The target is a type II toxin-antitoxin system HicA family toxin from Rubrivivax gelatinosus: MSRHHTTLIRALFHDPPPHNLHWRDVEALLRHVGTSIEPISGARLRVTLNRAEDILHRPHGDEVDSQSVLHVRAFLGRAGVTPAAFEGTGDAAG

The starting binder is a nanobody: QVQLQESGGGLVQPGGSLTLSCAASGYTVNPVPEGWFRQAPGKENEGVAAINVAFGETTYADSVKGRFTISRDNAKDTVYLRMNSLKPEDTAIYYCASLVYDVESGKDKRYWGQGTQVTVSS

With residues numbered sequentially along each chain, the site centers on the target's helical stretch around G77, R78 and A79, the loop running on through T82, and a short helix containing F86. Nearby lie F13, V33, a loop bearing N50 and R51, and the tail around A92. The nanobody reaches this surface with all three CDRs and some framework.

All the structures and binding effects we discuss come from calculation rather than experiment. Each trial modifies the incumbent, the best design so far, and is judged against it.

## Trial 1: N30D

We begin in CDR1 with N30D, which is predicted to be harmful. The binder's N30 rests against the target's N50 and A79, whereas the aspartate variant has no reliable placement. Since the shapes are similar, we might suspect the added charge or the missing amide hydrogens.

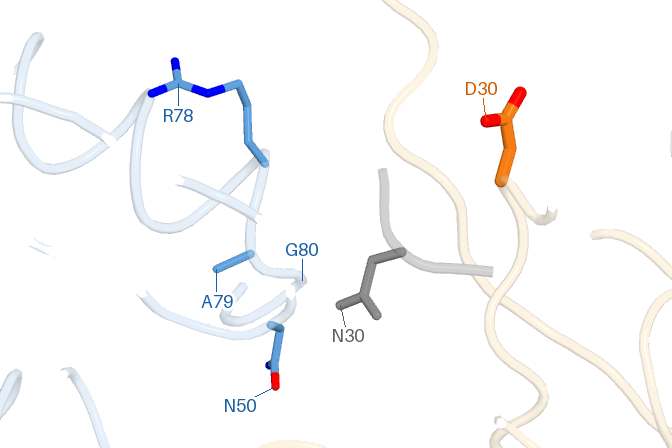
N30D near the target's N50, R78, A79 and G80, with the variant laid onto the earlier pose; in close-ups, old side chains are gray, new ones orange and target residues blue. Only one of the repeated predictions is pictured each time, with dashes for its possible hydrogen bonds; a bond that most other predictions lack is treated as absent in the text.

## Trial 2: N30I

With N30I, predicted affinity falls. Again the model cannot settle on a complex. A branched hydrocarbon may fit poorly beside the target's N50 and A79, where a polar group could reach the backbone.

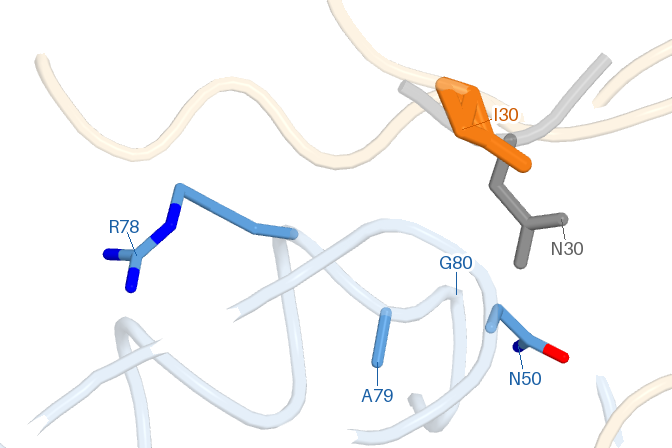
N30I beside the target's N50, R78, A79 and G80.

## Trial 3: E34R, A50F, V103I

Together, E34R, A50F and V103I underperform in silico. Beforehand, the binder's E34 has no lasting contact, its A50 touches the target's G88, and its V103 lies against A74 and R78. Afterwards, the docking is uncertain. All three side chains grow and one reverses charge, so we cannot single out a cause.

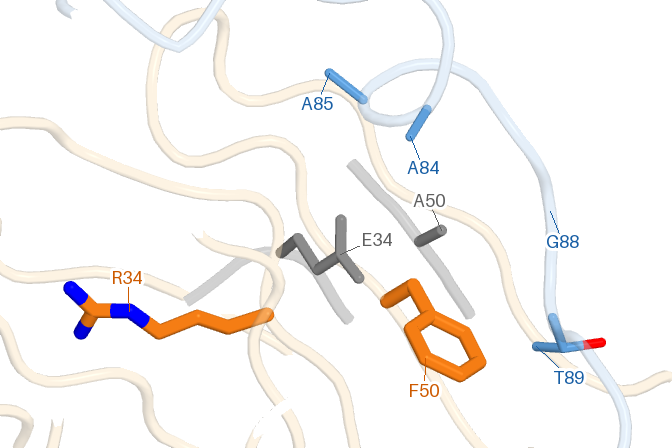
A50F and E34R with the target's A84, A85, G88 and T89.

## Trial 4: Y101L

In CDR3, Y101L gives a poorer predicted binder. The tyrosine lies against the target's F13, G77 and T82, but leucine yields no dependable binding mode. A flat ring probably covers the exposed backbone at glycine better than a branched chain can.

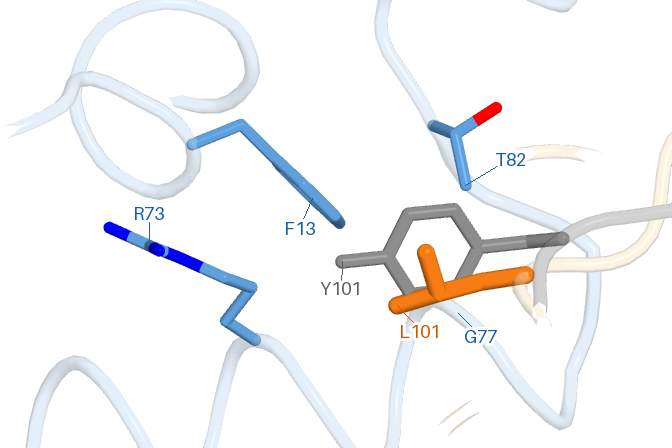
Y101L with the target's F13, R73, G77 and T82.

## Trial 5: G106N

Next comes G106N, and the modelled interface improves greatly. Glycine has no persistent partner here. Asparagine hydrogen-bonds to the target's D15 and the backbone of F13, and leans on R73. Its amide can donate hydrogen bonds, which suits carboxylate and carbonyl oxygens.

Elsewhere, the binder's V53 meets the target's G80, while its D108 hydrogen-bonds to T82 and touches A84. We carry N106 forward in the new incumbent.

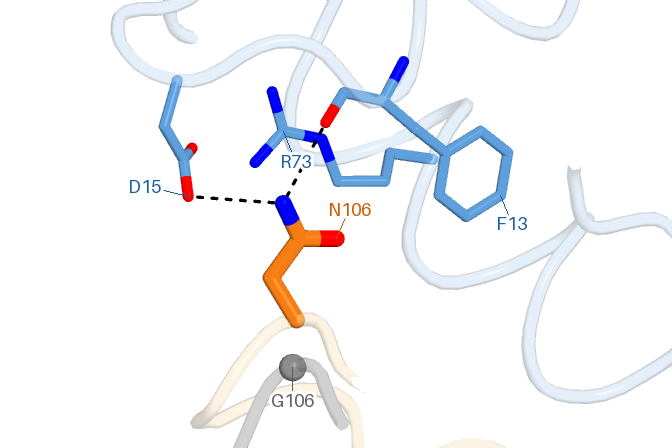
G106N with the target's F13, D15 and R73.

## Trial 6: N30S

N30S is predicted to be harmless, with no clear gain. In the incumbent, the binder's N30 now hydrogen-bonds to the backbone of the target's N50, while serine only grazes R51. That bond seems dispensable when the replacement is small, neutral and polar. The incumbent stays.

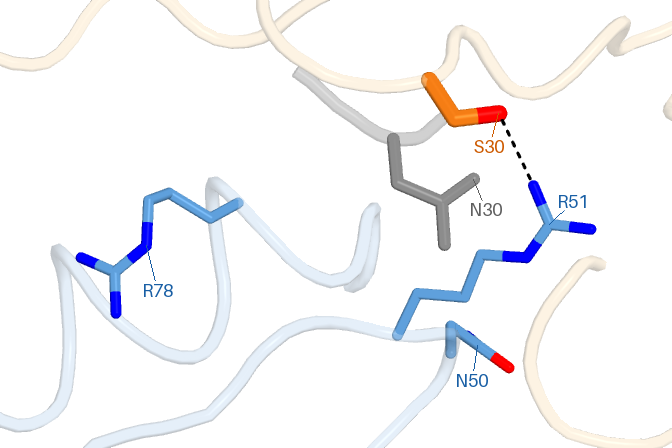
N30S with the target's N50, R51 and R78.

## Trial 7: N30D, N52D, L99Y

Combining N30D, N52D and L99Y sends predicted affinity sharply down. The incumbent uses these positions to reach the target's N50 backbone, F86 and A84, respectively, and the variant cannot be placed with confidence. N30D is already suspect, but burying a charge against F86 or crowding A84 could also contribute.

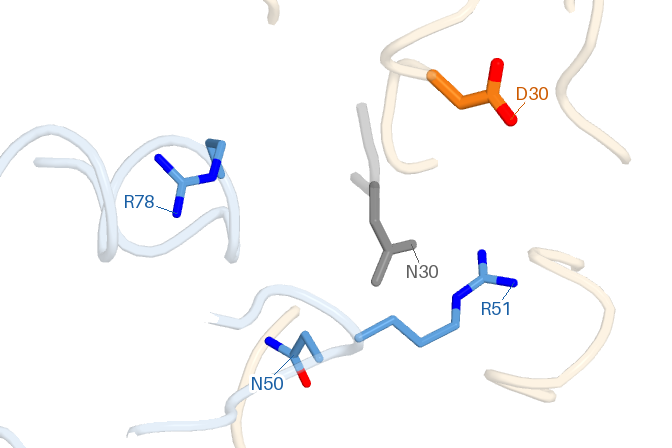
N30D near the target's N50, R51 and R78, with the variant laid onto the earlier pose.

## Trial 8: N30S, N52M, V53T

The combination of N30S, N52M and V53T outperforms the incumbent in silico. The binder shifts on the target. S30 trades asparagine's bond to N50 for hydrogen bonds with the backbones of R51 and R78, the latter through its own main chain, and touches A79. In CDR2, position 52 moves from the target's F86 to A85 and G88, small residues that suit a flexible, nonpolar methionine. Position 53 leaves G80.

The binder's V32 now meets G80, A84 and A85, although its F55 loses H32 and its D108 loses A84. Serine alone made little difference, so the gain presumably involves the CDR2 mutations, but we cannot divide the credit. All three go forward.

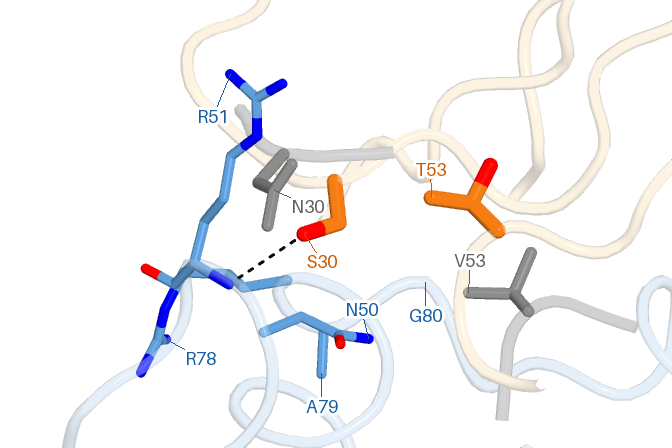
N30S and V53T with the target's N50, R51, R78, A79 and G80.

## Trial 9: Y101S

Y101S makes a much poorer predicted binder. The ring spanning the target's F13, G77 and T82 is gone, and no convincing complex emerges. Serine keeps a hydroxyl, so this result, like leucine's, suggests that the broad aromatic surface matters.

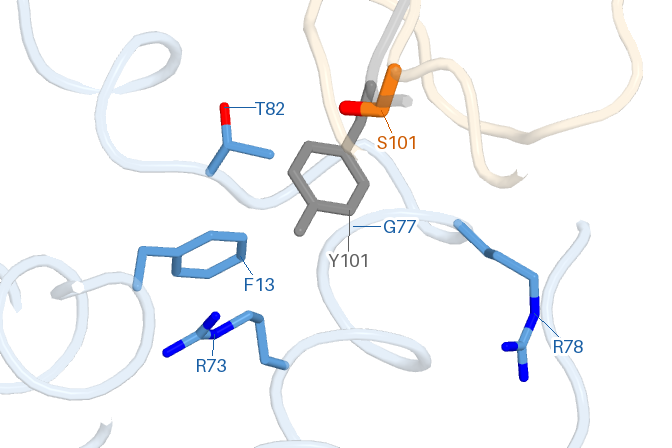
Y101S near the target's F13, R73, G77, R78 and T82, with the variant laid onto the earlier pose.

## Trial 10: D108L

With D108L, the modelled interface deteriorates severely. The binder's aspartate hydrogen-bonds to the target's T82. Leucine's side chain cannot do that, which may be why the variant finds no secure placement.

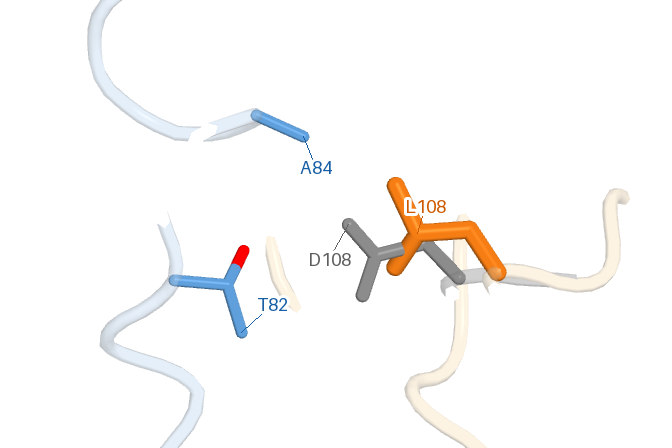
D108L with the target's T82 and A84.

## Trial 11: P33A

In CDR1, P33A raises predicted affinity substantially. Neither proline nor alanine holds a contact with the target, so the effect looks indirect. Removing proline's ring may free the backbone and let the binder settle differently.

The binder's F37 gains the target's A93, F55 recovers H32, and R110 hydrogen-bonds to the backbone of G94. In exchange, V32 leaves A84, F55 leaves V81 and V103 leaves A74. This variant becomes the incumbent.

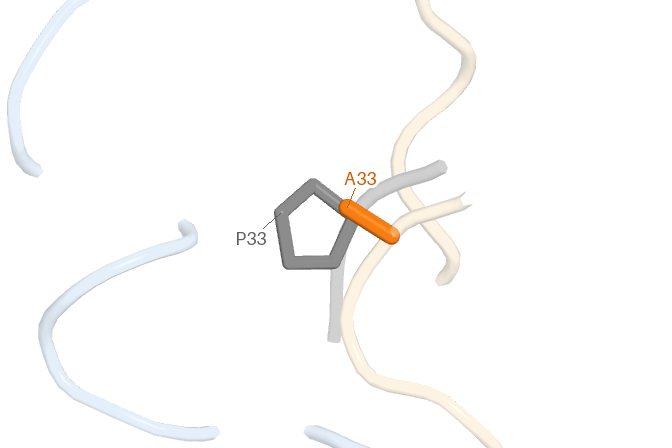
P33A, with no target residue close enough to be drawn.

## Trial 12: V29T, Y101W, D108A

The set V29T, Y101W and D108A is predicted to be very harmful. Threonine still lies against the target's R78, and tryptophan keeps F13, G77 and T82 while adding A84. Alanine, however, gives up the hydrogen bond to T82 and just brushes A84.

The binder's V32 and V103 gain packing, and its R110 loses packing on G94. The missing T82 bond is a plausible cause, given D108L, though these mutations are not separated.

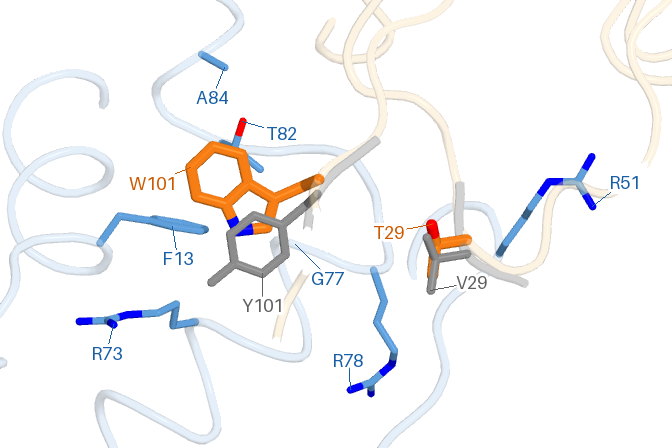
Y101W and V29T with the target's F13, R51, R73, G77, R78, T82 and A84.

## Trial 13: R110K

R110K leaves predicted affinity essentially unchanged. Arginine hydrogen-bonds to the backbones of the target's A93 and G94, whereas lysine merely skims D91, A92 and G94. These bonds to a possibly mobile tail seem to matter little, at least while the positive charge remains. We keep the incumbent.

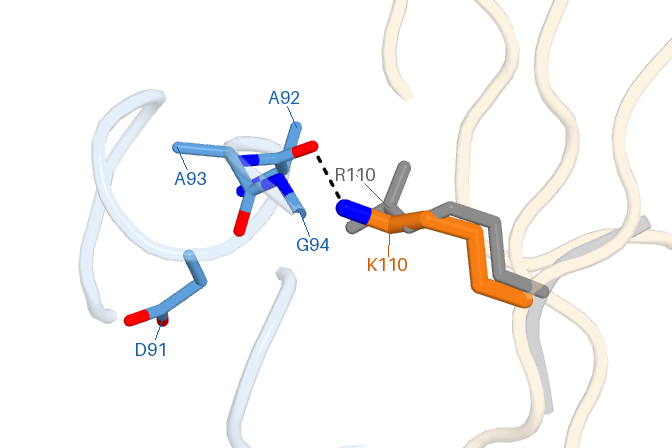
R110K with the target's D91, A92, A93 and G94.

## Trial 14: N106S

N106S underperforms in silico. Serine loses asparagine's hydrogen bonds to the target's F13 and D15 and hardly reaches R73, probably because it is too short. The binder's V32, A54 and V103 gain packing, but its D108 loses packing on T82 and its R110 loses the bond to G94.

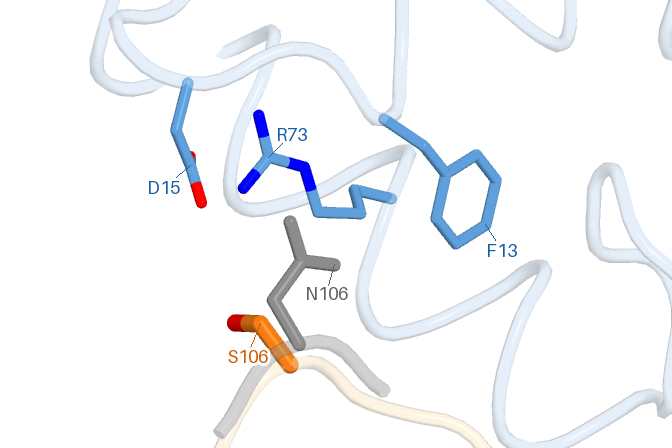
N106S with the target's F13, D15 and R73.

## Trial 15: D108Y

D108Y is a poorer predicted binder. Tyrosine keeps the hydrogen bond and packing at the target's T82, and adds packing and a backbone hydrogen bond at A84. The binder's V103 also regains A74. These contacts do not explain the decline. Perhaps aspartate's charge or compact size matters beyond its hydrogen bond.

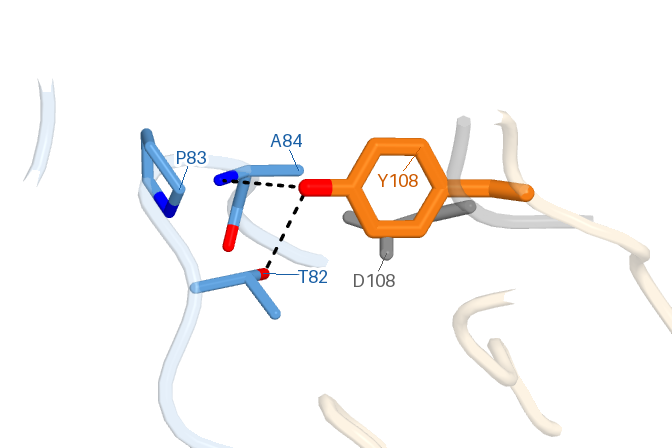
D108Y with the target's T82, P83 and A84.

## Trial 16: Y27E

In CDR1, Y27E is predicted to be roughly neutral. Tyrosine lies against the target's R51, while glutamate forms no steady contact despite its complementary charge. The binder's S30 also lets go of R51, and its R110 loses the bond to G94. These contacts appear replaceable or minor, and the incumbent stays.

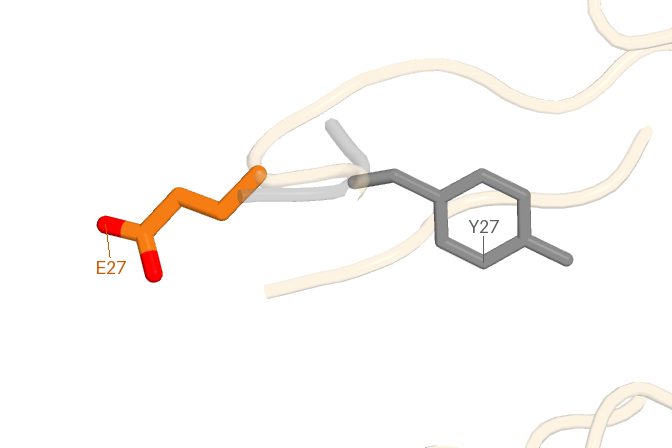
Y27E, with the old binder laid onto the new pose and no target residue close enough to be drawn.

## Trial 17: T59S, L99G, Y101F

With T59S, L99G and Y101F, the modelled interface deteriorates. Serine loosens the contact with the target's T89, and glycine drops leucine's faint touch on A84. Phenylalanine still covers F13, G77 and T82. The binder's V103 regains A74, but its D108 loses T82 altogether. A more flexible CDR3 or the missing tyrosine hydroxyl could be responsible, though no mutation is isolated.

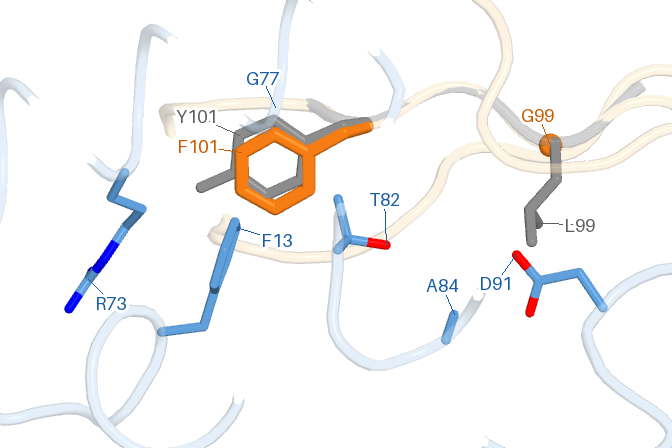
Y101F and L99G with the target's F13, R73, G77, T82, A84 and D91.

## What the target wants

The best design comes from trial 11 and carries N30S, P33A, N52M, V53T and G106N. It is a far better predicted binder than the start, with a confidently modelled interface.

Its sequence is: QVQLQESGGGLVQPGGSLTLSCAASGYTVSPVAEGWFRQAPGKENEGVAAIMTAFGETTYADSVKGRFTISRDNAKDTVYLRMNSLKPEDTAIYYCASLVYDVESNKDKRYWGQGTQVTVSS

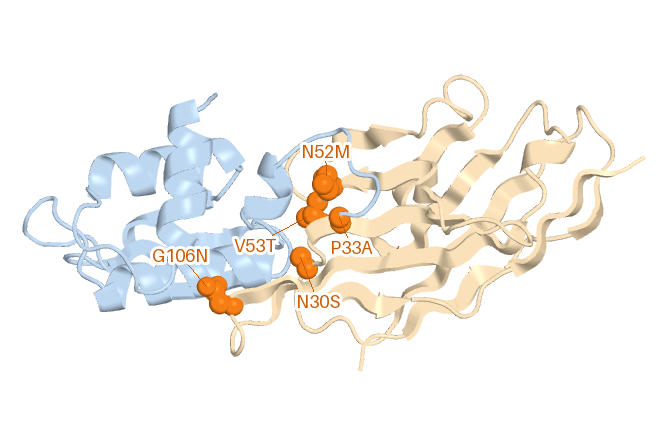
The final complex, with the target pale blue, the binder pale orange and side chains that differ from the start as orange spheres.

The predictions favor a CDR3 with tyrosine at 101 over the target's F13, G77 and T82, asparagine at 106 reaching D15 and the F13 backbone, and aspartate at 108 bonding to T82. In CDR1, they favor a small, neutral, polar residue at 30 and alanine over proline at 33. M52 and T53 are supported only together with S30.

Around this core, the binder's F55 covers the target's H32, V33 and F86, and its D77 forms a salt bridge with R51, though neither was varied. Binder positions 27 and 110 each tolerate the substitution tried.

The predictions argue against aspartate or isoleucine at 30, leucine or serine at 101, shortening N106, and replacing D108, even with a residue that makes more contacts.